Client: My target is a cell wall-binding protein from Gammaproteobacteria: MKTYAFATLIASIFLLSGCTGEPSEQDIYTAMNKVVEQTNAIVKSIAGKDVPKDALRELKSVKKHDCVKVSDKSYKCNVTAIVDNEKRTAAVTLVKTDDGWQVVDK

The starting binder is this nanobody: EVQLVESGGRLVRTGGSLRLSCAASGFTSSIHIVGWFRQAPGKEREVVAAILRSNGRTWHADSVKGRFTISRDNAKNTVYLQMNSLKPEDTAVYYCAALILNEFHVLSKLYWGQGTQVTVSS

Computed backbone of the complex, before any changes:
Amino acid sequence: MKTYAFATLIASIFLLSGCTGEPSEQDIYTAMNKVVEQTNAIVKSIAGKDVPKDALRELKSVKKHDCVKVSDKSYKCNVTAIVDNEKRTAAVTLVKTDDGWQVVDK
Amino acid sequence: EVQLVESGGRLVRTGGSLRLSCAASGFTSSIHIVGWFRQAPGKEREVVAAILRSNGRTWHADSVKGRFTISRDNAKNTVYLQMNSLKPEDTAVYYCAALILNEFHVLSKLYWGQGTQVTVSS
């Protein structure tokens, strides 16, 4: 009787296989925020020290929707992002690298 | 893609005026910033002026403040550089560049025109 309880605990292993595939919402935010920081760096290189604040972008939030596997370490996810005060929904493709998830163009 | 074409560069005398144009074509709705840059022979490319597409705010390098004015005509997808009180040290190839944002306004790419020569004689 009690040995069946341990078999039930082994079934919890299924949770591990589901968690390692696609990027999490936090992973998407982190990857997209790296791109925002790169954009702001280009703006600063153009404008120098007198950069107006409204020329810089801020990623305020990301909402992850569905993701579809594209290749071995790549997913295409529908994402709603708020950049500054504008809400936009589009697909973003992310690739898992040794340094974490990265947004790829296309 | 965005394509940028500069025009208006020519030979002018010291103290003269000149207006450069930067016409943009392609996916121009994605342009975030347009800037004018210049490169004199043997020198590094330097920023001259920039304009923010969303609200038209401008920025000018200290070396050209009061003499050069960046402006835009959004209907023509064109940015201008009005150059007054020209000096021989303003002699350079002038480039426009556009910073393009993607659908999320986060991924950027910098596109350059081919350049237009401005020569200021004494």

Where does it sit?

Consultant: Over a largely hydrophobic helical surface that includes target Val35, Thr39, Ile42 and Ile46. CDR3 and the framework cover these residues, while CDR1 and CDR2 reach target Asp54 and Ala55. Numbering is sequential along each chain, not an antibody scheme. Every structure and change in binding here is predicted, not measured.

Client: What do the binder substitutions H32V, I33V and S108N do?

Consultant: The modelled interface deteriorates. In the parent sequence, meaning the best design so far, binder His32 hydrogen-bonds to the target's Ala55 backbone, Ile33 touches target Val43, and Ser108 hydrogen-bonds to target Thr39. The variant has no reliable pose, so I can't say which contacts survive.

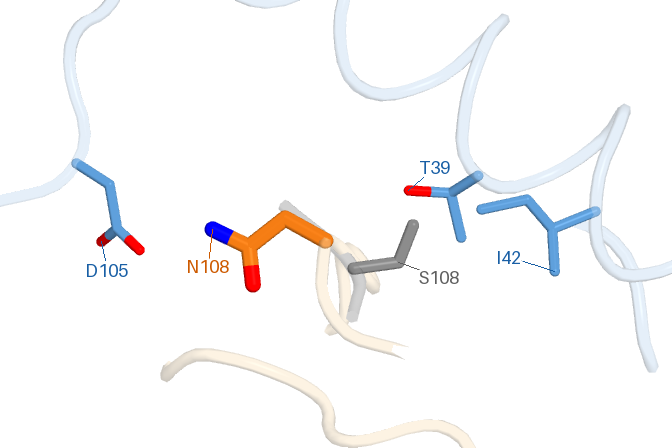
S108N laid onto the parent's pose near target Thr39, Ile42 and Asp105, with the old side chain gray, the new one orange and target residues blue. Each close-up shows one of several predicted models, with close polar atoms joined by dashes; the text goes by what most predictions agree on, which may be fewer bonds.

Client: And A50K, L101E and V106F?

Consultant: The modelled interface deteriorates here too, and the binder's placement is uncertain. Binder Val106 originally rests against target Val36 and Val83. Phenylalanine may crowd that space, or the new charges may suit their surroundings poorly, such as lysine beside target Ile46.

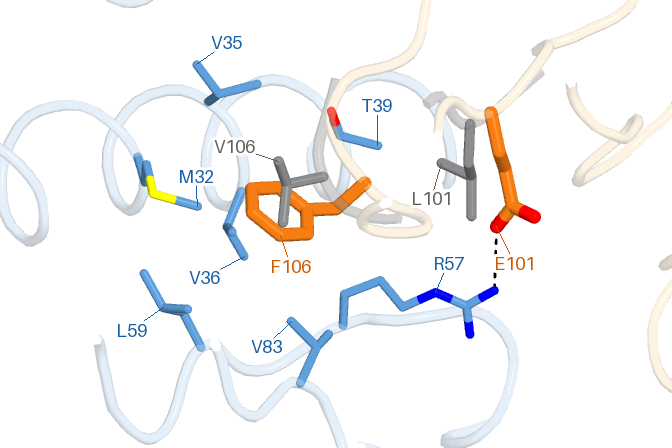
V106F and L101E, with target Val36, Thr39, Arg57 and Val83.

Client: What about L99N with S108M?

Consultant: With this pair the modelled interface deteriorates, leaving no dependable pose. Asparagine probably covers target Ile42 less well than leucine, and methionine lacks the hydroxyl that serine offers target Thr39.

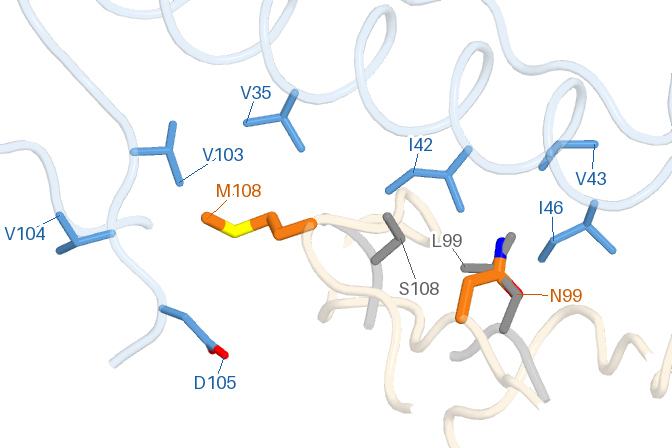
S108M and L99N, with target Val35, Ile42 and Ile46.

Client: I33T, N55S and F104L?

Consultant: The modelled interface is essentially unchanged, so the parent sequence stays. Binder Ser55 keeps the hydrogen bond to target Asp54, Thr33 only grazes target Val43, and Leu104 lies along target Arg88 to Ala90 as phenylalanine does. These positions seem to tolerate smaller side chains.

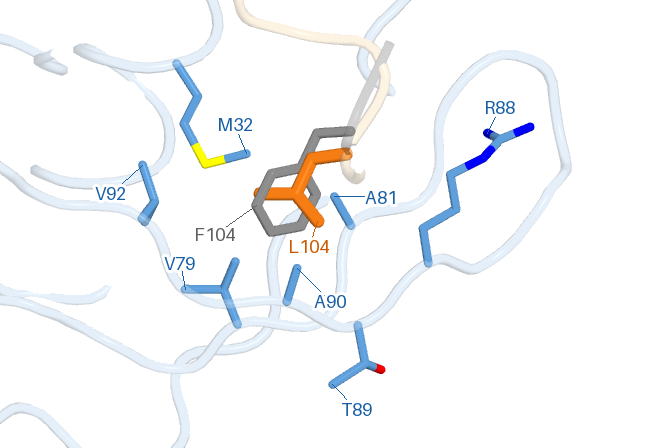
F104L, with target Val79, Arg88, Thr89 and Ala90.

Client: How does H105T fare alone?

Consultant: The modelled interface improves, and Thr105 is carried forward. The contacts don't explain why: histidine hydrogen-bonds to target Arg88, whereas threonine only skims target Arg57 and Ala91. Binder Leu101 gains contact with target Arg57, but binder Ile33 and Leu107 lose theirs with target Val43 and Val35.

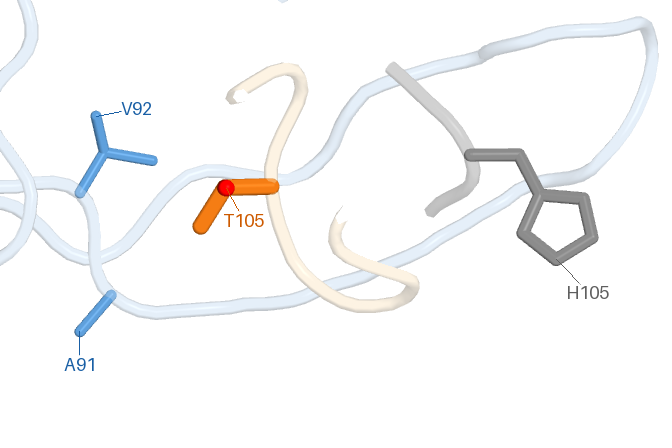
H105T, with the old binder laid onto the new pose beside target Ala91 and Val92.

Client: Suppose A50V and L107E are added.

Consultant: The modelled interface deteriorates sharply, with no trustworthy pose. In the parent sequence, Ala50 meets target Ile46, and Leu107 lies against target Val103 and Asp105. Glutamate may be repelled by that aspartate, though valine could also be too bulky.

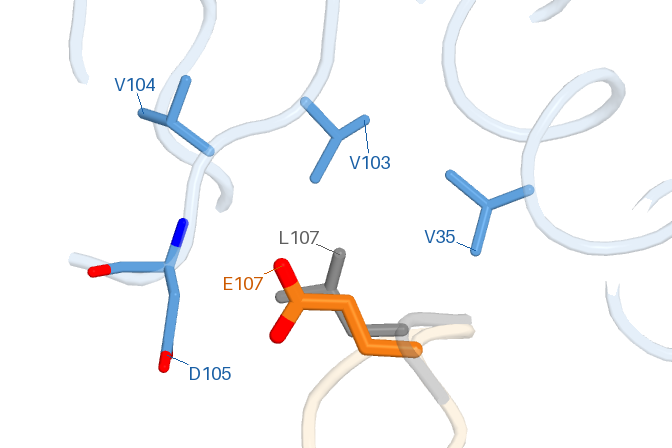
L107E, with target Val35, Val103, Val104 and Asp105.

Client: What of N55D, R57K and L99K?

Consultant: Again the modelled interface deteriorates badly, and the binder can't be placed reliably. Aspartate would put a like charge beside target Asp54, the hydrogen-bond partner of binder Asn55. Lysines replace the residues touching target Pro52 and Ile42, and burying a charge against isoleucine is probably costly.

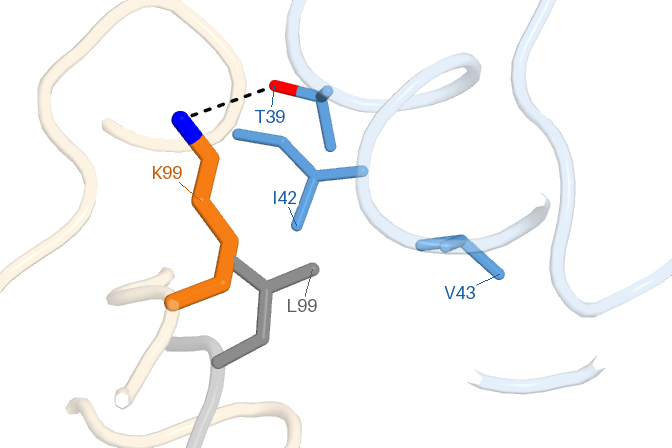
L99K, with target Thr39, Ile42 and Val43.

Client: And R57L by itself?

Consultant: The modelled interface holds steady, and the substitution isn't kept. Leucine rests on target Pro52 just as the binder's arginine does, which suggests that the positive charge is dispensable here.

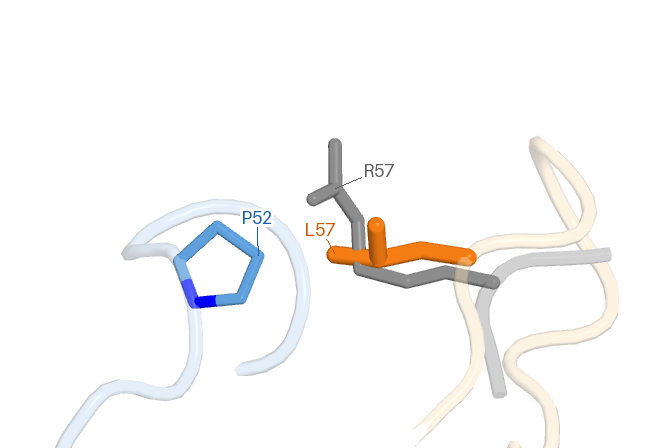
R57L beside target Pro52.

Client: What happens with F104G and W in place of leucine, L107W?

Consultant: The modelled interface improves, and both join the parent sequence. Binder Trp107 keeps leucine's contacts with target Val103 and Asp105 and adds target Val35 and Val104. The backbone of binder residues 105 to 107 now hydrogen-bonds to target Arg57. Binder Phe104 has little contact left to lose, and glycine may help the loop settle while the broad indole covers the valines. Their contributions can't be separated.

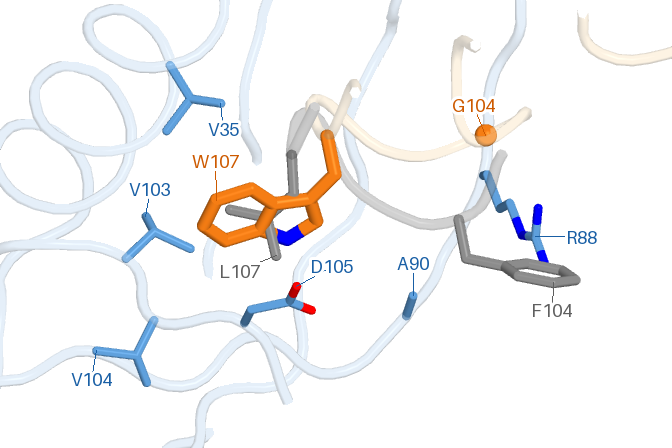
L107W and F104G, with target Val35, Arg88, Val103, Val104 and Asp105.

Client: How about L110I?

Consultant: The modelled interface deteriorates. Binder Leu110 sits against target Ile42, while isoleucine hardly reaches target Ile42 or Ile46. Both side chains are hydrophobic and equal in size, so the position of the branch likely matters.

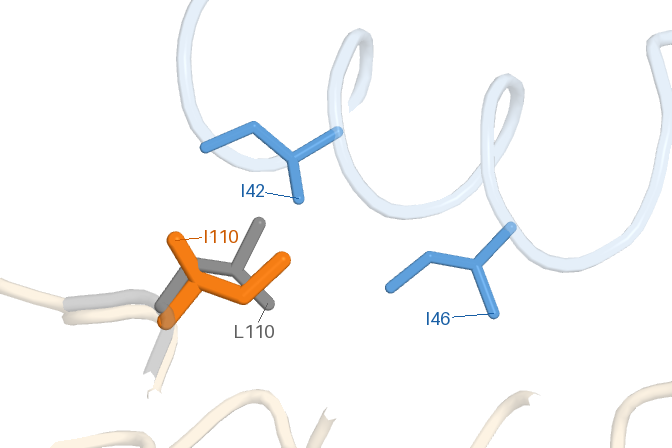
L110I, with target Ile42 and Ile46.

Client: H32D together with L101N?

Consultant: The modelled interface deteriorates severely, and no convincing pose emerges. Binder His32 bonds to the target's Ala55 backbone, and Leu101 leans on target Arg57. Aspartate may lose that bond and repel nearby target Asp54, while asparagine offers less nonpolar surface.

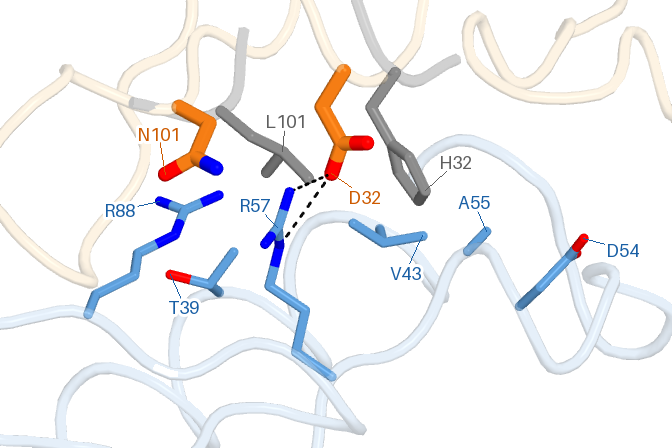
L101N and H32D, with target Asp54, Ala55 and Arg57.

Client: What do L99V, G104W and W107A give?

Consultant: A modelled interface that deteriorates greatly. Binder Val99 still touches target Ile42, and Trp104 finds target Ala90, but Ala107 retains only target Asp105. The backbone bonds from binder residues 105 to 107 to target Arg57 vanish. Losing the indole at 107 is a plausible cause, though it isn't isolated.

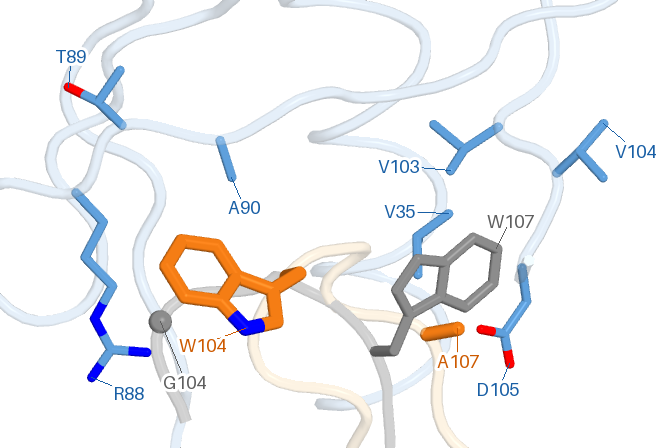
W107A and G104W, with target Val35, Ala90, Val103 and Asp105.

Client: And R57Y?

Consultant: The modelled interface improves, so Tyr57 is kept. The binder's arginine touches target Pro52, while tyrosine covers target Val51 too, presumably because a flat ring spans more of this nonpolar loop. Elsewhere, the binder's Gly104 backbone gains a hydrogen bond to target Glu86, and Leu110 leaves target Ile42.

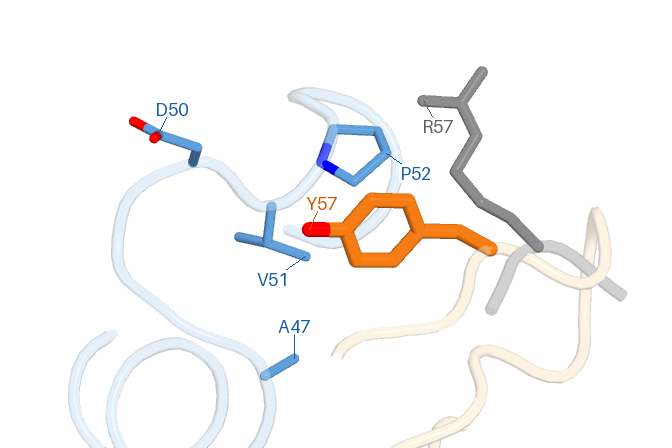
R57Y, with target Ala47, Asp50, Val51 and Pro52.

Client: What about I33L, L52M and E103P?

Consultant: Together they improve the modelled interface, and all are carried forward. Binder Leu33 reaches target Val43 as well as Ile46, and Met52 keeps the contact with target Ala55. Pro103 removes a binder negative charge near target Glu86, probably easing repulsion. Hydrogen bonds also appear from binder Tyr57 to the target's Ala47 backbone, and from the binder's Asn102 backbone to target Arg57. No single substitution can take the credit.

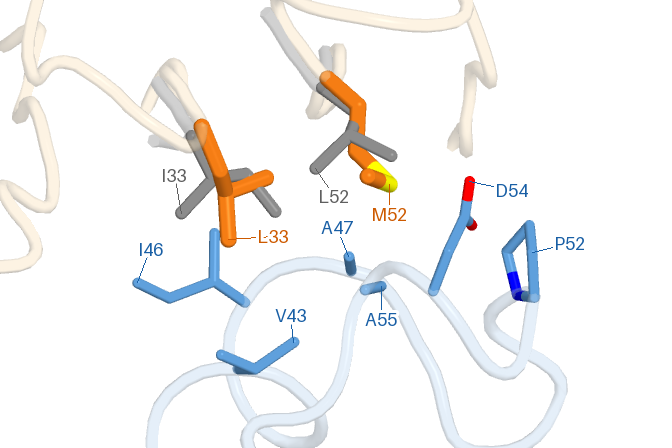
I33L and L52M, with target Val43, Ile46 and Ala55.

Client: T105N and S108D?

Consultant: The modelled interface deteriorates steeply. Binder Asp108 forms a salt bridge with target Arg57 but lacks serine's hydrogen bond to target Thr39. The backbone bond at binder position 105 moves from target Arg57 to Arg88, and binder Val106 leaves target Val35 and Val36. The new charge pair apparently can't make up for the disturbed loop.

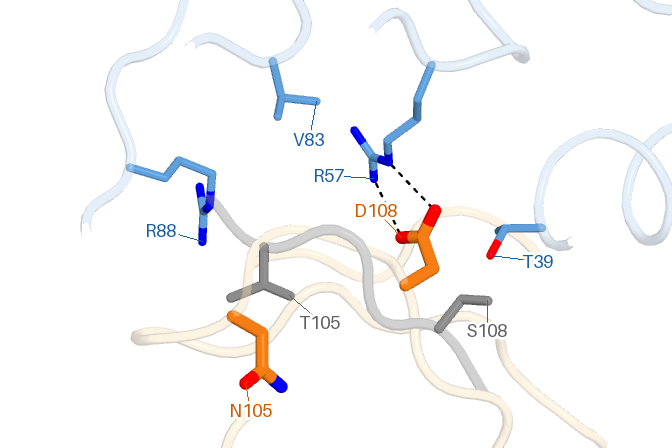
S108D and T105N, with target Thr39, Arg57 and Arg88.

Client: What does S108G do alone?

Consultant: The modelled interface deteriorates drastically, with no credible pose. This isolates binder Ser108. Its hydrogen bond to target Thr39 likely anchors CDR3, although glycine's flexibility may add to the damage.

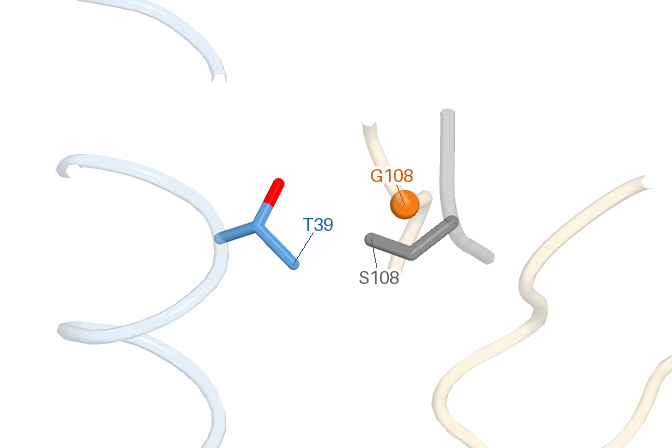
S108G beside target Thr39.

Client: How do N102K, G104F and W107F fare?

Consultant: The modelled interface deteriorates. Binder Lys102 pairs with target Asp105, Phe104 meets target Arg88, and Phe107 covers the same residues as tryptophan. However, binder positions 102 and 107 lose their backbone bonds to target Arg57, which may outweigh the gains.

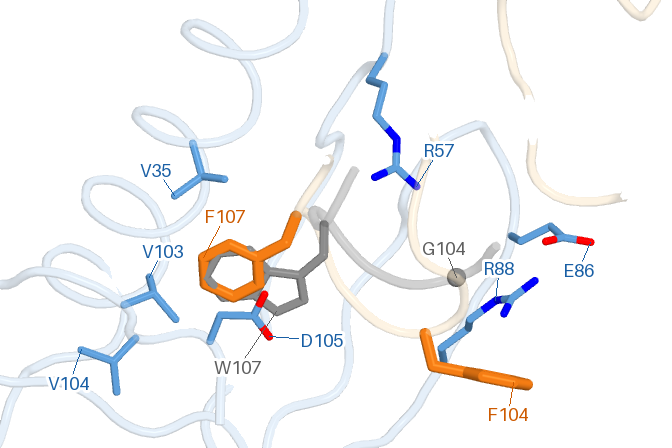
W107F and G104F, with target Val35, Arg57, Arg88 and Asp105.

Client: And Y57K?

Consultant: With lysine, the modelled interface deteriorates. It keeps target Pro52 and gains a salt bridge to target Asp54, but gives up target Val51 and the Ala47 backbone bond. A charge pair competing with water may be worth less than the ring and hydroxyl.

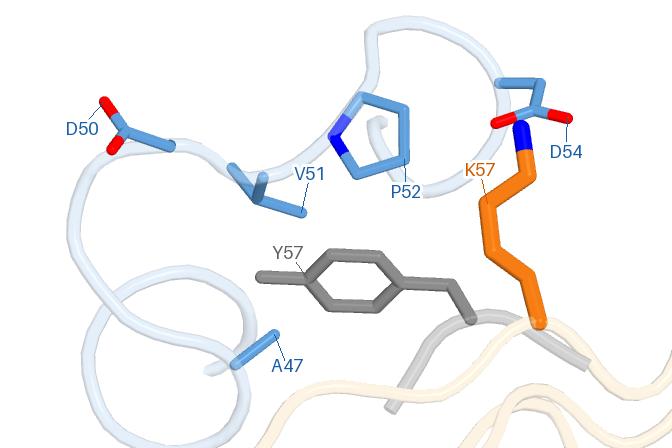
Y57K, with target Ala47, Val51, Pro52 and Asp54.

Client: What about M52L, Y57R and W107H?

Consultant: The modelled interface deteriorates by a wide margin. Binder Leu52 still meets target Ala55, but the binder's Arg57 retains only target Pro52. Binder His107 hydrogen-bonds to target Asp105 while losing the target valines and the backbone bond to target Arg57. Reduced nonpolar coverage at both sites is a likely reason.

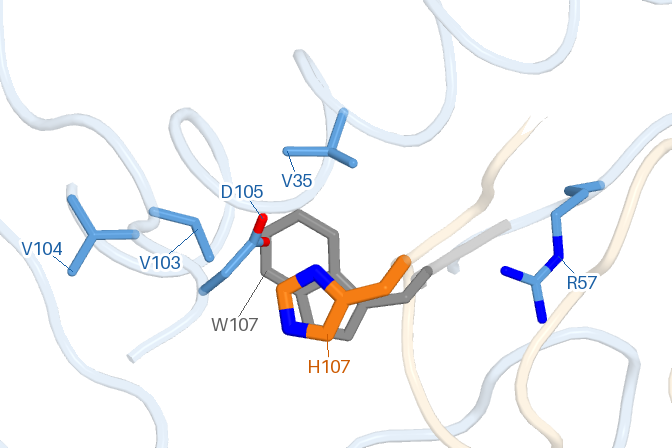
W107H, with target Val35, Arg57, Val103, Val104 and Asp105.

Client: Which variant ranks highest overall?

Consultant: The one carrying I33L, L52M, R57Y, E103P, F104G, H105T and L107W. Its modelled interface improves greatly on the start and is predicted with confidence. Its sequence is: EVQLVESGGRLVRTGGSLRLSCAASGFTSSIHLVGWFRQAPGKEREVVAAIMRSNGYTWHADSVKGRFTISRDNAKNTVYLQMNSLKPEDTAVYYCAALILNPGTVWSKLYWGQGTQVTVSS

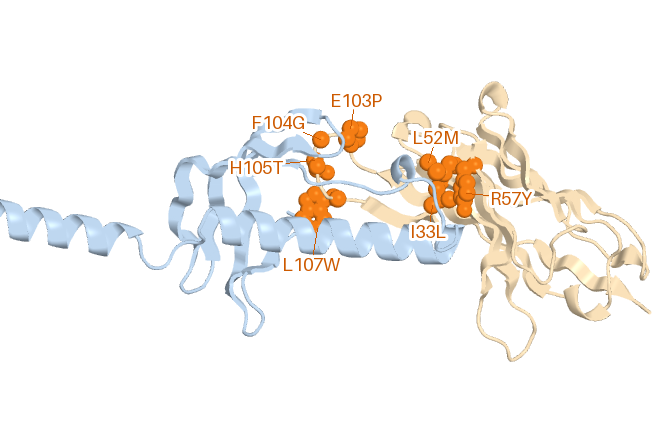
The whole final complex, with the target pale blue, the binder pale orange and side chains that differ from the start as orange spheres.

Client: So what does this target want from a binder?

Consultant: The predictions favor hydrophobic cover along the target helix: binder Leu33, Phe37, Val47, Ala50 and Leu110 around target Ile46, Leu99 on target Ile42, and Val106 on target Met32, Val35 and Val36. They also favor aromatics on either side, with binder Tyr57 over target Val51 and Pro52, and binder Trp107, accompanied by Gly104, against target Val35, Val103 and Val104.

The preferred polar contacts are binder Ser108 to target Thr39, His32 to the target's Ala55 backbone, a small neutral side chain at binder position 55 to target Asp54, and the CDR3 backbone, including Thr105, to target Arg57.

They argue against replacing binder Ser108 or putting isoleucine at 110. Less certainly, since those substitutions come in combinations, they disfavor shrinking Trp107, placing charges against the hydrophobic helix, and putting acids near target Asp54, Glu86 or Asp105. Each variant that gains a salt bridge while losing hydrogen bonds is predicted to bind less well.